Student: How does a binder hold on to a helical surface where tyrosines and other greasy side chains sit among charged and polar ones? That is the problem at this site on a MarR family transcriptional regulator from Bacillota.

The target sequence is: MQYYGHKISKTARVFSKKLNNVLSPMGLYSSQWGILMCLHYRSTLTQVQISNYLDVEAPTITRTLTRLEEMGWVIRAEGEDKRERYVSLSPQAQAKFPEWLDAAIQLEKAALRDIPEEDLATFNRILQKMNDNLNNLQLAESESEQDSAIS

The starting minibinder, 93 residues long, is: RLSREEARELRREVLRVARREGFEEAASLLERFRDRLPPEVVFEFFRGLAERYARGEAPRTNRAYGSLAFHLNALKDRHGFDAGPALRLLRAR

Backbone model:
């Protein structure tokens, strides 16, 4: 059975497992890496901004940030507007980030070894098209609500 | 918002920083001003950094690669820019 969704999910799990193996000696998991990248390159973000960038549900982001704060890797602070909760990397995380980045890049290079650049370009276009198609399916759910209103 | 003259001066400064300090530092400077520029101008500046990275105009370190790749992907995801050619330049050897 040739289900591309299953193929994508399986490869994503393999990638995450290998990333966990590389990051766990440094006290991190792959689920945390995306957040740390965002905070490093964008400095200070709200939880909503992190959730939107990573396309991950808010409860998952909240739990992961709580764990990262407990580990001393992120700092939560209120801005001048007390309703805004900002997140930034701790000084300890900033100092460690180059080691984490090197490990992640080495894994990426190993995963892409011997893949021609033109194939990677095609792969990126295919992934984008699949994402666009799936997002249009989300619009179909909205059309279902509109059909109810018409009735 | 930066005026056109201010944007040109920022671009010159970003390129100076890239040559003197590296592409990660240049990307960081540009990121601080991103909200004061139209997104398409920000994308053009990052694309230009990727072209210079590919030409080896400053060291091609993992930190430089990671920074440029992150910002180009973020601009693609948020605004739909075609970052493919620039991302390919980052992987070229």
């Amino acid at each position: 059975m040739q289900y591309y969704g299953h193929k994508i999910s399986k490869t994503a799990r393999v990638f995450s497992k290998k990333l966990n193996n590389v990051l766990s000696p440094m006290g991190l998991y792959s689920s945390q890496w995306g957040i740390l990248m965002c905070l490093h390159y964008r400095s200070t973000l709200t939880q909503v901004q992190i959730s939107n960038y990573l396309d991950v549900e808010a409860p998952t982001i909240t739990r992961t940030l709580t764990r990262l704060e407990e580990m001393g890797w992120v700092i939560r602070a209120e801005g001048e507007d007390k309703r805004e909760r900002y997140v930034s990397l701790s000084p300890q995380a900033q100092a460690k980030f180059p080691e984490w980045l090197d490990a992640a890049i080495q894994l990426e290079k190993a995963a892409l070894r011997d893949i021609p650049e033109e194939d990677l370009a095609t792969f990126n276009r295919i992934l984008q098209k699949m994402n666009d198609n799936l997002n249009n399916l989300q619009l179909a759910e909205s059309e279902s609500e509109q059909d109810s209103a018409i009735s | 918002r930066l005026s056109r003259e201010e944007a040109r001066e920022l671009r010159r400064e970003v390129l100076r920083v890239a040559r003197r300090e590296g592409f990660e530092e240049a990307a960081s400077l540009l990121e601080r001003f991103r909200d004061r520029l139209p997104p398409e101008v920000v994308f053009e500046f990052f694309r230009g950094l990727a072209e210079r990275y590919a030409r080896g105009e400053a060291p091609r370190t993992n930190r430089a690669y990671g920074s440029l790749a992150f910002h180009l992907n973020a601009l693609k995801d948020r605004h739909g820019f075609d970052a493919g050619p620039a991302l390919r330049l980052l992987r070229a050897r």

Tutor: It has to cover the nonpolar patches while finding partners for the polar groups it takes away from water. All structures and binding effects here are computed predictions, not laboratory measurements. Mutated residues always belong to the binder, and the partners they touch belong to the target. Each variant is built on and compared with the current lead, initially the starting design.

Student: Arg63, on helix 4, only grazes the target's Pro98 and Leu101. Does Arg63 to Ser leave binding intact?

Tutor: No, it is predicted to impair binding, and no reliable bound arrangement emerges. Serine may be too short to reach that patch, though such faint contacts explain little.

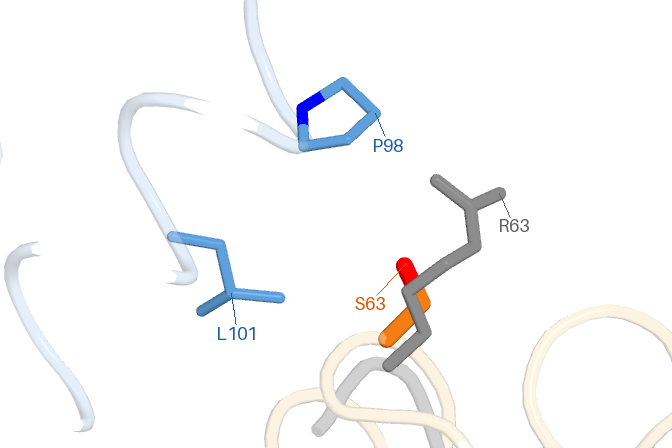
Arg63 to Ser beside Pro98 and Leu101, with the old side chain gray, the new one orange and target residues blue. Dashes in these pictures mark polar contacts in a single prediction; the text goes by what most predictions agree on, which may be fewer bonds.

Student: Arg34, on helix 2, sits near the target's Arg42, another positive charge. Suppose Arg34 to Gln were introduced. What would happen to binding?

Tutor: It would probably weaken. Removing a repulsion sounds helpful, but the variant cannot be placed with confidence, and the contacts don't explain why.

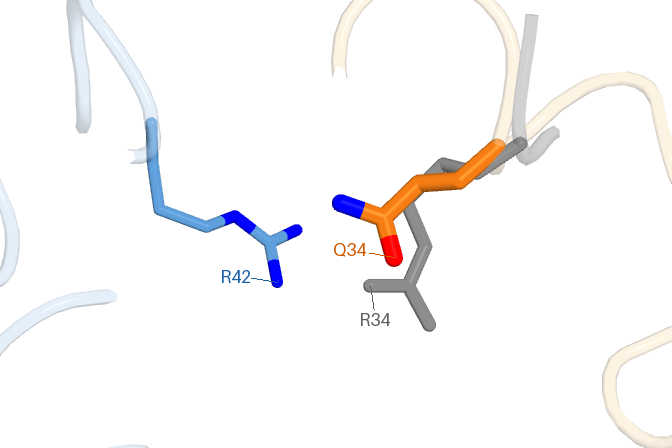
Arg34 to Gln beside the target's Arg42.

Student: His71 on helix 4 rests against Tyr41, and Arg91 on helix 5 forms a salt bridge with Glu117. Tell me what His71 to Arg plus Arg91 to Trp does to affinity.

Tutor: It lowers predicted affinity sharply, leaving no convincing complex. Tryptophan cannot keep the salt bridge, and arginine may fit poorly against Tyr41. Either could be responsible.

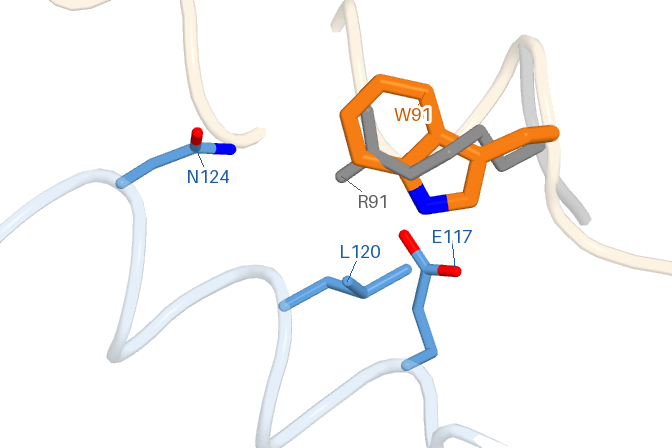
Arg91 to Trp, laid onto the earlier design's pose, with the target's Glu117, Leu120 and Asn124.

Student: Glu24 on helix 2 hydrogen-bonds to His40, while Arg88 on helix 5 lies against Glu117. Does binding survive Glu24 to Phe with Arg88 to Glu?

Tutor: No, modelled binding suffers badly. The arrangement is uncertain, but phenylalanine cannot make that hydrogen bond, and the new glutamate might repel Glu117.

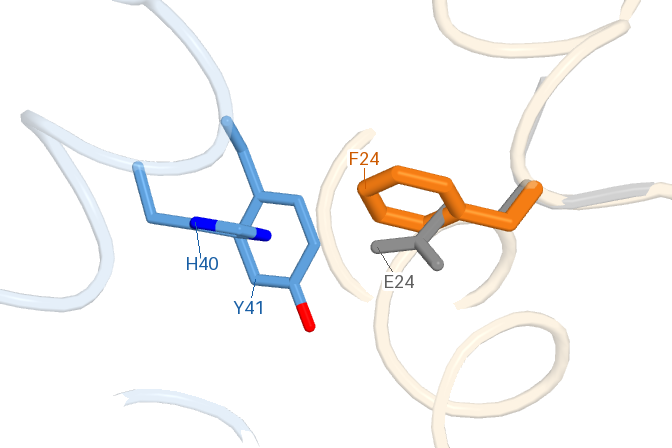
Glu24 to Phe, overlaid on the earlier pose, with the target's His40 and Tyr41.

Student: Suppose His71 to Phe came alone, offering Tyr41 a different ring to lean on. What would happen?

Tutor: Binding would probably weaken greatly, with no dependable fit. An aromatic ring is apparently not enough, so histidine's smaller size or its polar nitrogens may matter.

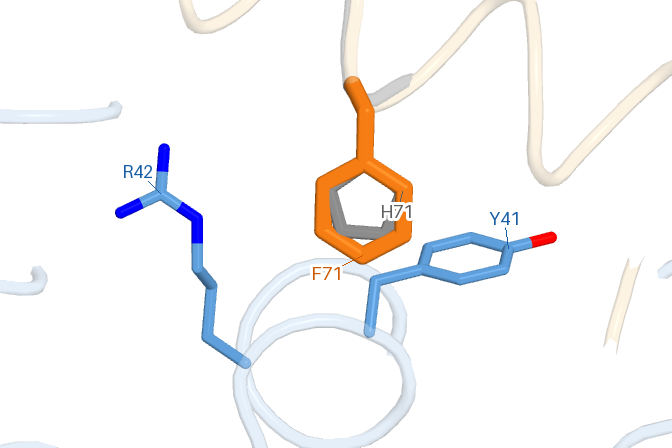
His71 to Phe, overlaid on the earlier pose, with the target's Tyr41 and Arg42.

Student: Leu15 on helix 1 has no steady target contact, and Glu31 on helix 2 forms a salt bridge with Arg42. What do Leu15 to Glu and Glu31 to Asp do to affinity?

Tutor: They are predicted to lower it, and the binder's placement becomes unclear. Aspartate keeps the charge but may not reach Arg42, while replacing leucine could disturb the binder's own fold.

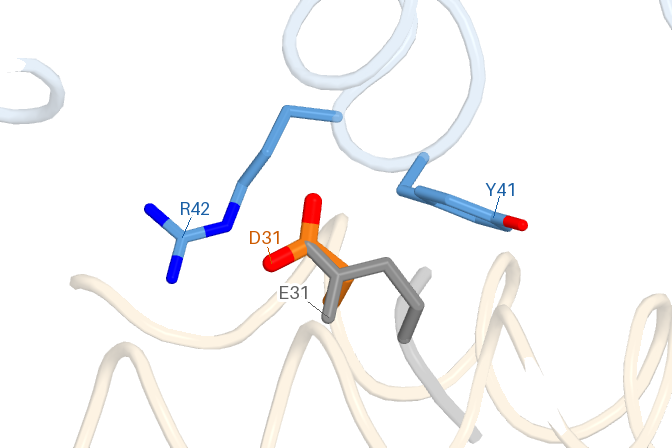
Glu31 to Asp beside the target's Tyr41 and Arg42.

Student: Glu31 pairs with Arg42, Ser67 on helix 4 sits against Tyr41, and Arg88 touches Glu117. Do Glu31 to Val, Ser67 to Arg and Arg88 to Phe leave binding intact?

Tutor: No, computed binding is severely impaired, without a trustworthy structure. Two complementary charges disappear and arginine may crowd Tyr41, but these effects cannot be separated.

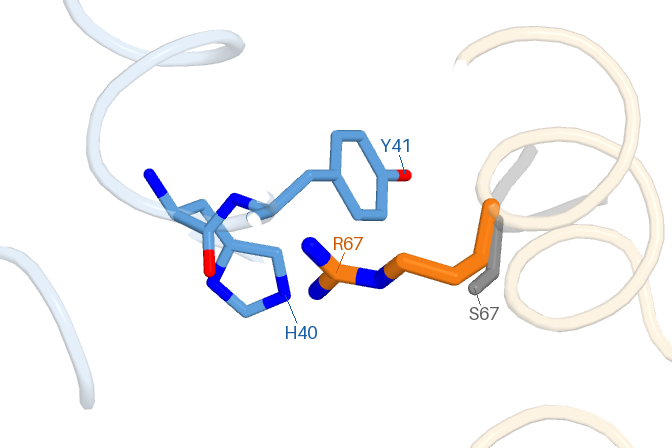
Ser67 to Arg, overlaid on the earlier pose, with the target's His40 and Tyr41.

Student: Suppose the only mutation were Glu24 to Leu, at the residue that hydrogen-bonds to His40. How would binding fare?

Tutor: It would probably be much weaker, with no settled placement. Both nonpolar replacements here accompany large losses, and this one acts alone, which suggests that His40 needs a polar partner.

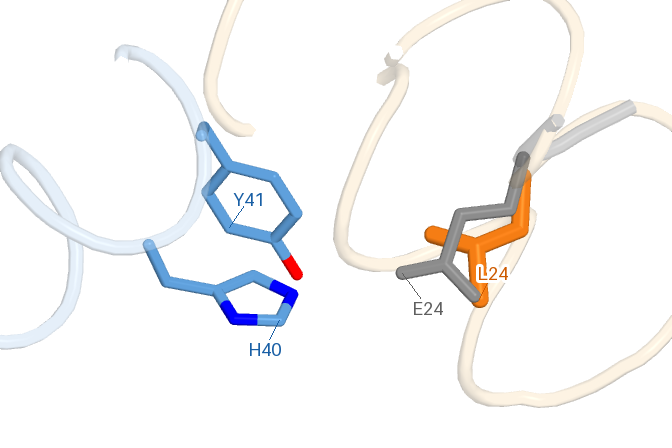
Glu24 to Leu beside the target's His40 and Tyr41.

Student: Ala74 on helix 4 nestles against Tyr53. Tell me what Ala74 to Arg does to affinity alongside Glu31 to Val, at the bridge to Arg42.

Tutor: Predicted affinity falls steeply, and no clear complex forms. Besides the missing bridge, a long arginine may not fit where alanine does.

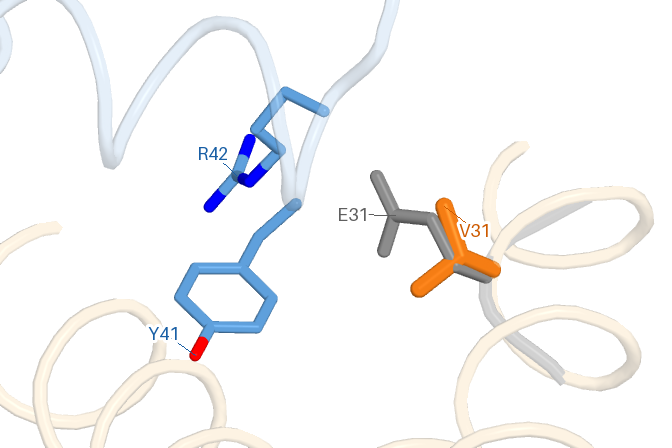
Glu31 to Val, overlaid on the earlier pose, with the target's Tyr41 and Arg42.

Student: Arg93, at the binder's tail, lies near the similarly charged Lys109. Does binding hold up with Arg93 to Tyr plus Glu31 to Val, again replacing Arg42's partner?

Tutor: No, it is predicted to be far weaker, and the geometry is unresolved. Every variant with Val31 fares badly, which points toward the salt bridge, although that mutation never appears alone.

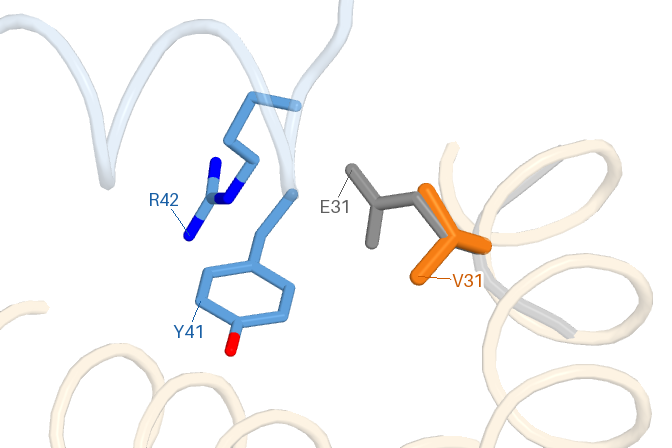
Glu31 to Val in this variant, laid onto the earlier pose, near the target's Tyr41 and Arg42.

Student: Gly66 on helix 4 just brushes Tyr41. Suppose Gly66 to Tyr were introduced. What then?

Tutor: Binding would probably weaken a great deal, with no credible fit. Having no side chain, glycine may let the helix approach more closely than a bulky ring allows. The starting design is still the current lead.

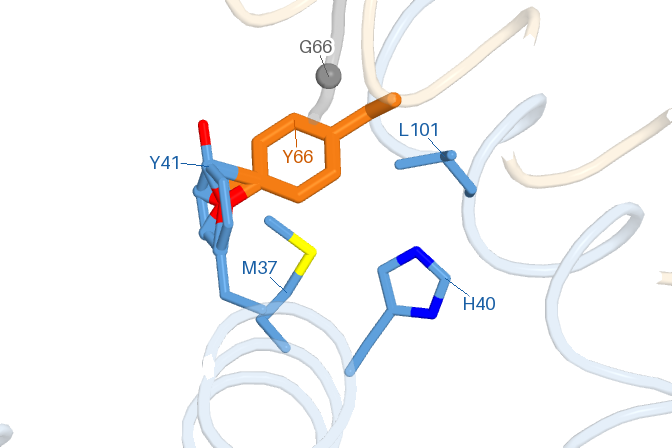
Gly66 to Tyr among the target's Met37, His40, Tyr41 and Leu101.

Student: Lys76 on helix 4 makes only glancing contact with Gln128. Tell me what Lys76 to Gln does to affinity.

Tutor: It raises predicted affinity greatly, and this variant becomes the current lead. Gln76 hydrogen-bonds to Asn124 and lies against Gln128. Its neutral amide can both donate and accept hydrogen bonds, which probably suits these two target amides. Elsewhere, the backbone of the binder's Gly80 gains a hydrogen bond to Gln128, and its Arg93 no longer sits near Lys109.

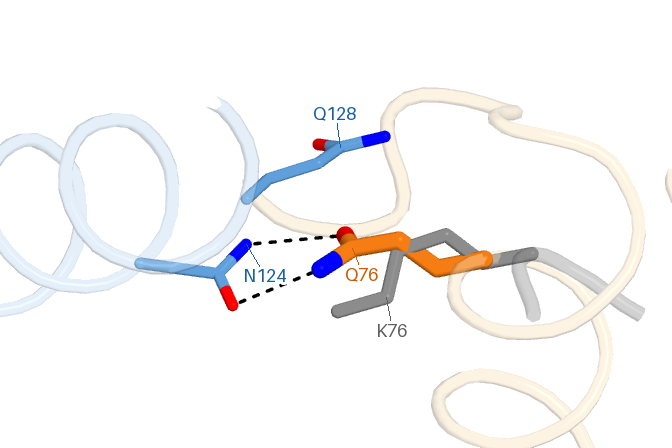
Lys76 to Gln beside the target's Asn124 and Gln128.

Student: In this lead, Gly66 skims Tyr41 and Leu101, and Ser67 rests on Tyr41. Do Gly66 to Phe and Ser67 to Ile leave binding intact?

Tutor: No, they are expected to impair it severely, leaving no reliable arrangement. Crowding is plausible, since every variant that enlarges either position does poorly.

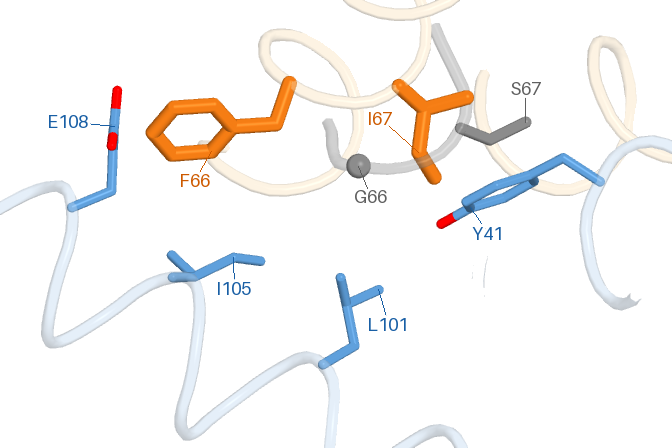
Gly66 to Phe and Ser67 to Ile with the target's Tyr41, Leu101, Ile105 and Glu108.

Student: Phe70 on helix 4 contacts Met37, Cys38, Tyr41 and Arg42. His71 leans on Tyr41, and Gly84 on helix 5 grazes Asn124. Suppose Phe70 to Ile, His71 to Tyr and Gly84 to Asn came together. What would happen?

Tutor: Binding would probably drop sharply, with no well-defined complex. Losing the ring at position 70 could hurt, as could enlarging the one at 71, but no single mutation can be blamed.

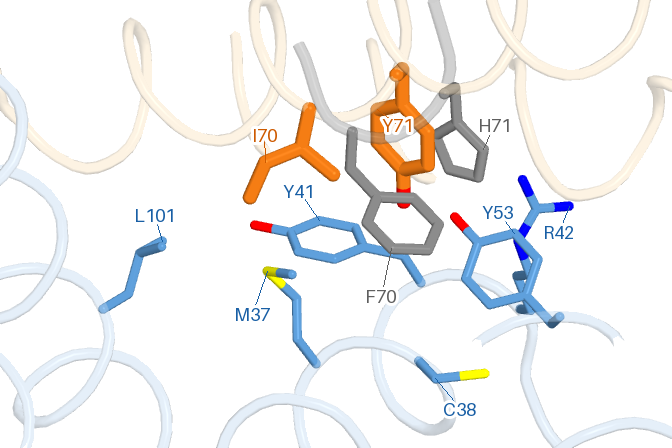
Phe70 to Ile and His71 to Tyr with the target's Met37, Cys38, Tyr41, Arg42 and Tyr53.

Student: Ser28 on helix 2 has no lasting target contact, while Phe70 and Gly84 sit as just described. What do Ser28 to Arg, Phe70 to Tyr and Gly84 to Ser do to affinity?

Tutor: They raise computed affinity, and all three join Gln76 in the current lead. Arg28 only brushes His40, and Tyr70 lies against Met37 and Tyr41. Ser84 touches Ala121 and hydrogen-bonds to its backbone and to Asn124. The binder's Arg34 also trades packing against Arg42 for a hydrogen bond to Tyr53. The added hydrogen bonds may explain the gain, but the credit belongs to the set.

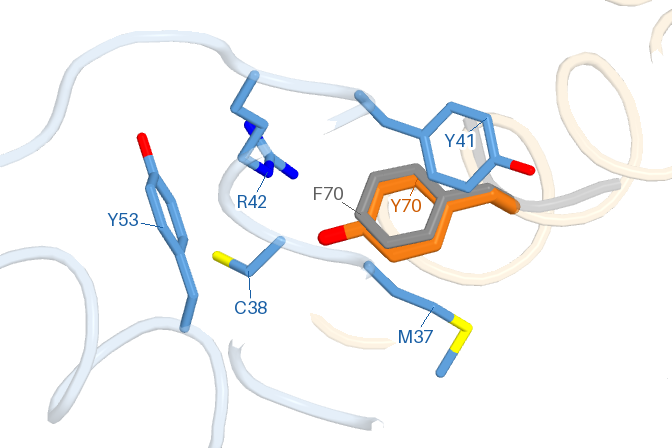
Phe70 to Tyr among the target's Met37, Cys38, Tyr41, Arg42 and Tyr53.

Student: Tyr70 now covers Met37 and Tyr41, and the binder's loop residue Phe81 makes a backbone hydrogen bond to Gln128. Do Tyr70 to Phe and Phe81 to Leu preserve binding?

Tutor: No, predicted binding weakens, so neither is kept. Phe70 regains Cys38 and Arg42, but Leu81 scarcely reaches Gln128, and the binder's Arg34 loses its bond to Tyr53. Broader packing apparently fails to make up for the lost hydrogen bonds, though either mutation could be the cause.

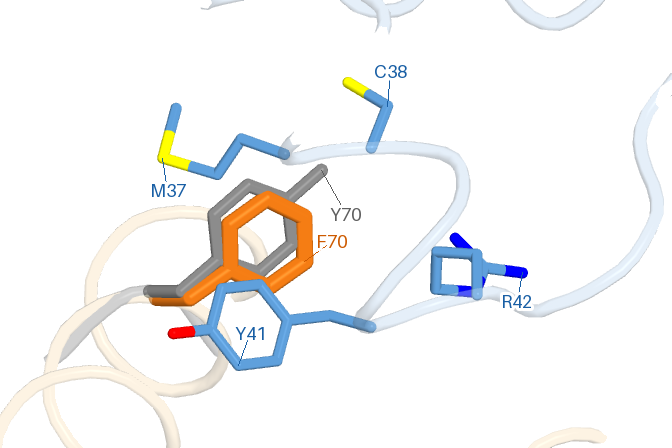
Tyr70 to Phe among the target's Met37, Cys38, Tyr41 and Arg42.

Student: Arg28 lightly touches His40, and Arg63 lightly touches Leu101. Suppose Arg28 to His and Arg63 to Gln were introduced. How would binding respond?

Tutor: It would likely improve, and both enter the current lead. His28 settles against Tyr41 and Gln63 against Pro98. Medium-sized side chains may sit more snugly than arginine, with glutamine retaining reach that serine lacks at position 63. Their separate contributions are unknown.

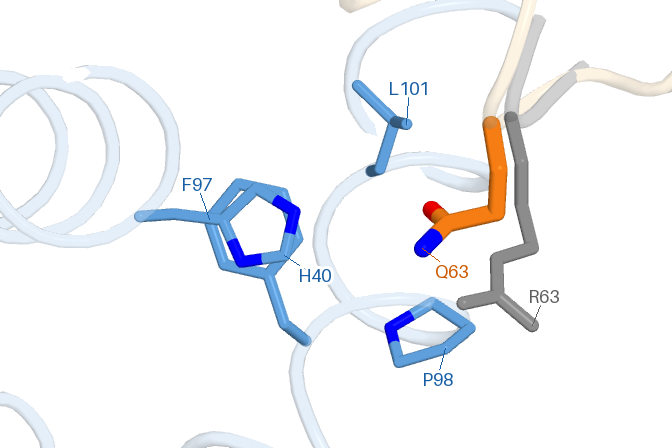
Arg63 to Gln with the target's His40, Phe97, Pro98 and Leu101.

Student: Here Tyr70 contacts Met37, Tyr41 and Arg42, also hydrogen-bonding to that arginine. Arg78 on helix 4 has no steady partner, and Arg88 lies against Glu117. Tell me what Tyr70 to Gln, Arg78 to Met and Arg88 to Lys do to affinity.

Tutor: They lower predicted affinity greatly, so the current lead stands. Gln70 keeps only Tyr41, Met78 grazes Arg42 and Tyr53, and Lys88 still meets Glu117. The binder's Ser84 regains a hydrogen bond to the Ala121 backbone. Losing the tyrosine seems the likeliest cause, although it is not isolated.

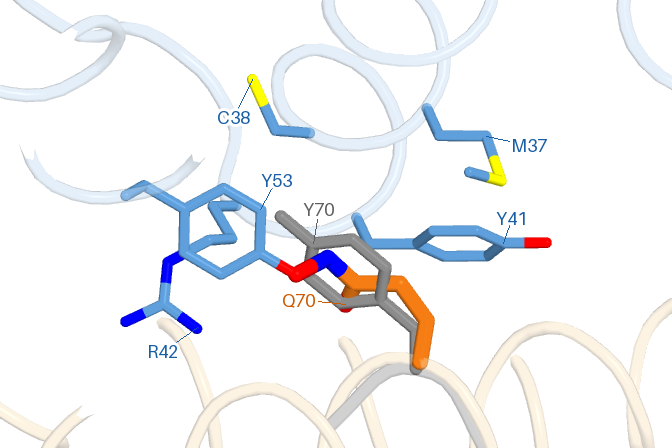
Tyr70 to Gln among the target's Met37, Cys38, Tyr41, Arg42 and Tyr53.

Student: Which design ranks best overall?

Tutor: The one carrying Ser28 to His, Arg63 to Gln, Phe70 to Tyr, Lys76 to Gln and Gly84 to Ser. It is predicted to bind far better than the start, with a confidently modelled interface.

Its sequence is: RLSREEARELRREVLRVARREGFEEAAHLLERFRDRLPPEVVFEFFRGLAERYARGEAPRTNQAYGSLAYHLNALQDRHGFDASPALRLLRAR

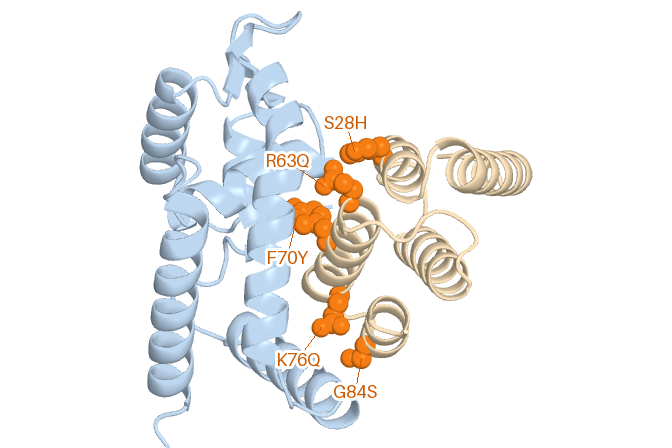
The whole final complex, with the target pale blue, the binder pale orange and side chains that differ from the start as orange spheres.

Student: So what does this target want from a binder?

Tutor: The predictions favor close packing around the target's Tyr41, supplied by the binder's His28, Ser67, Tyr70 and His71, with glycine at position 66. Polar partners border that patch: the binder's Glu24 for His40, Glu31 for Arg42 and Arg34 for Tyr53. The binder's Asn62, Gln63 and Tyr65 extend the interface over Pro98, Asp102 and Ile105.

Near the target's Asn124 and Gln128, they favor neutral hydrogen-bonding groups. The binder's Gln76 has the clearest support, accompanied by Ser84 and the backbone of Gly80 and Phe81. Salt bridges flank this region, from the binder's Asp82 to Arg125 and from its Arg91 to Glu117.

They disfavor bulk at binder position 66, a nonpolar residue at 24 and a larger ring at 71. With less certainty, because those mutations come in groups, they also disfavor enlarging Ser67 or Ala74, replacing Glu31 and removing the aromatic ring at position 70.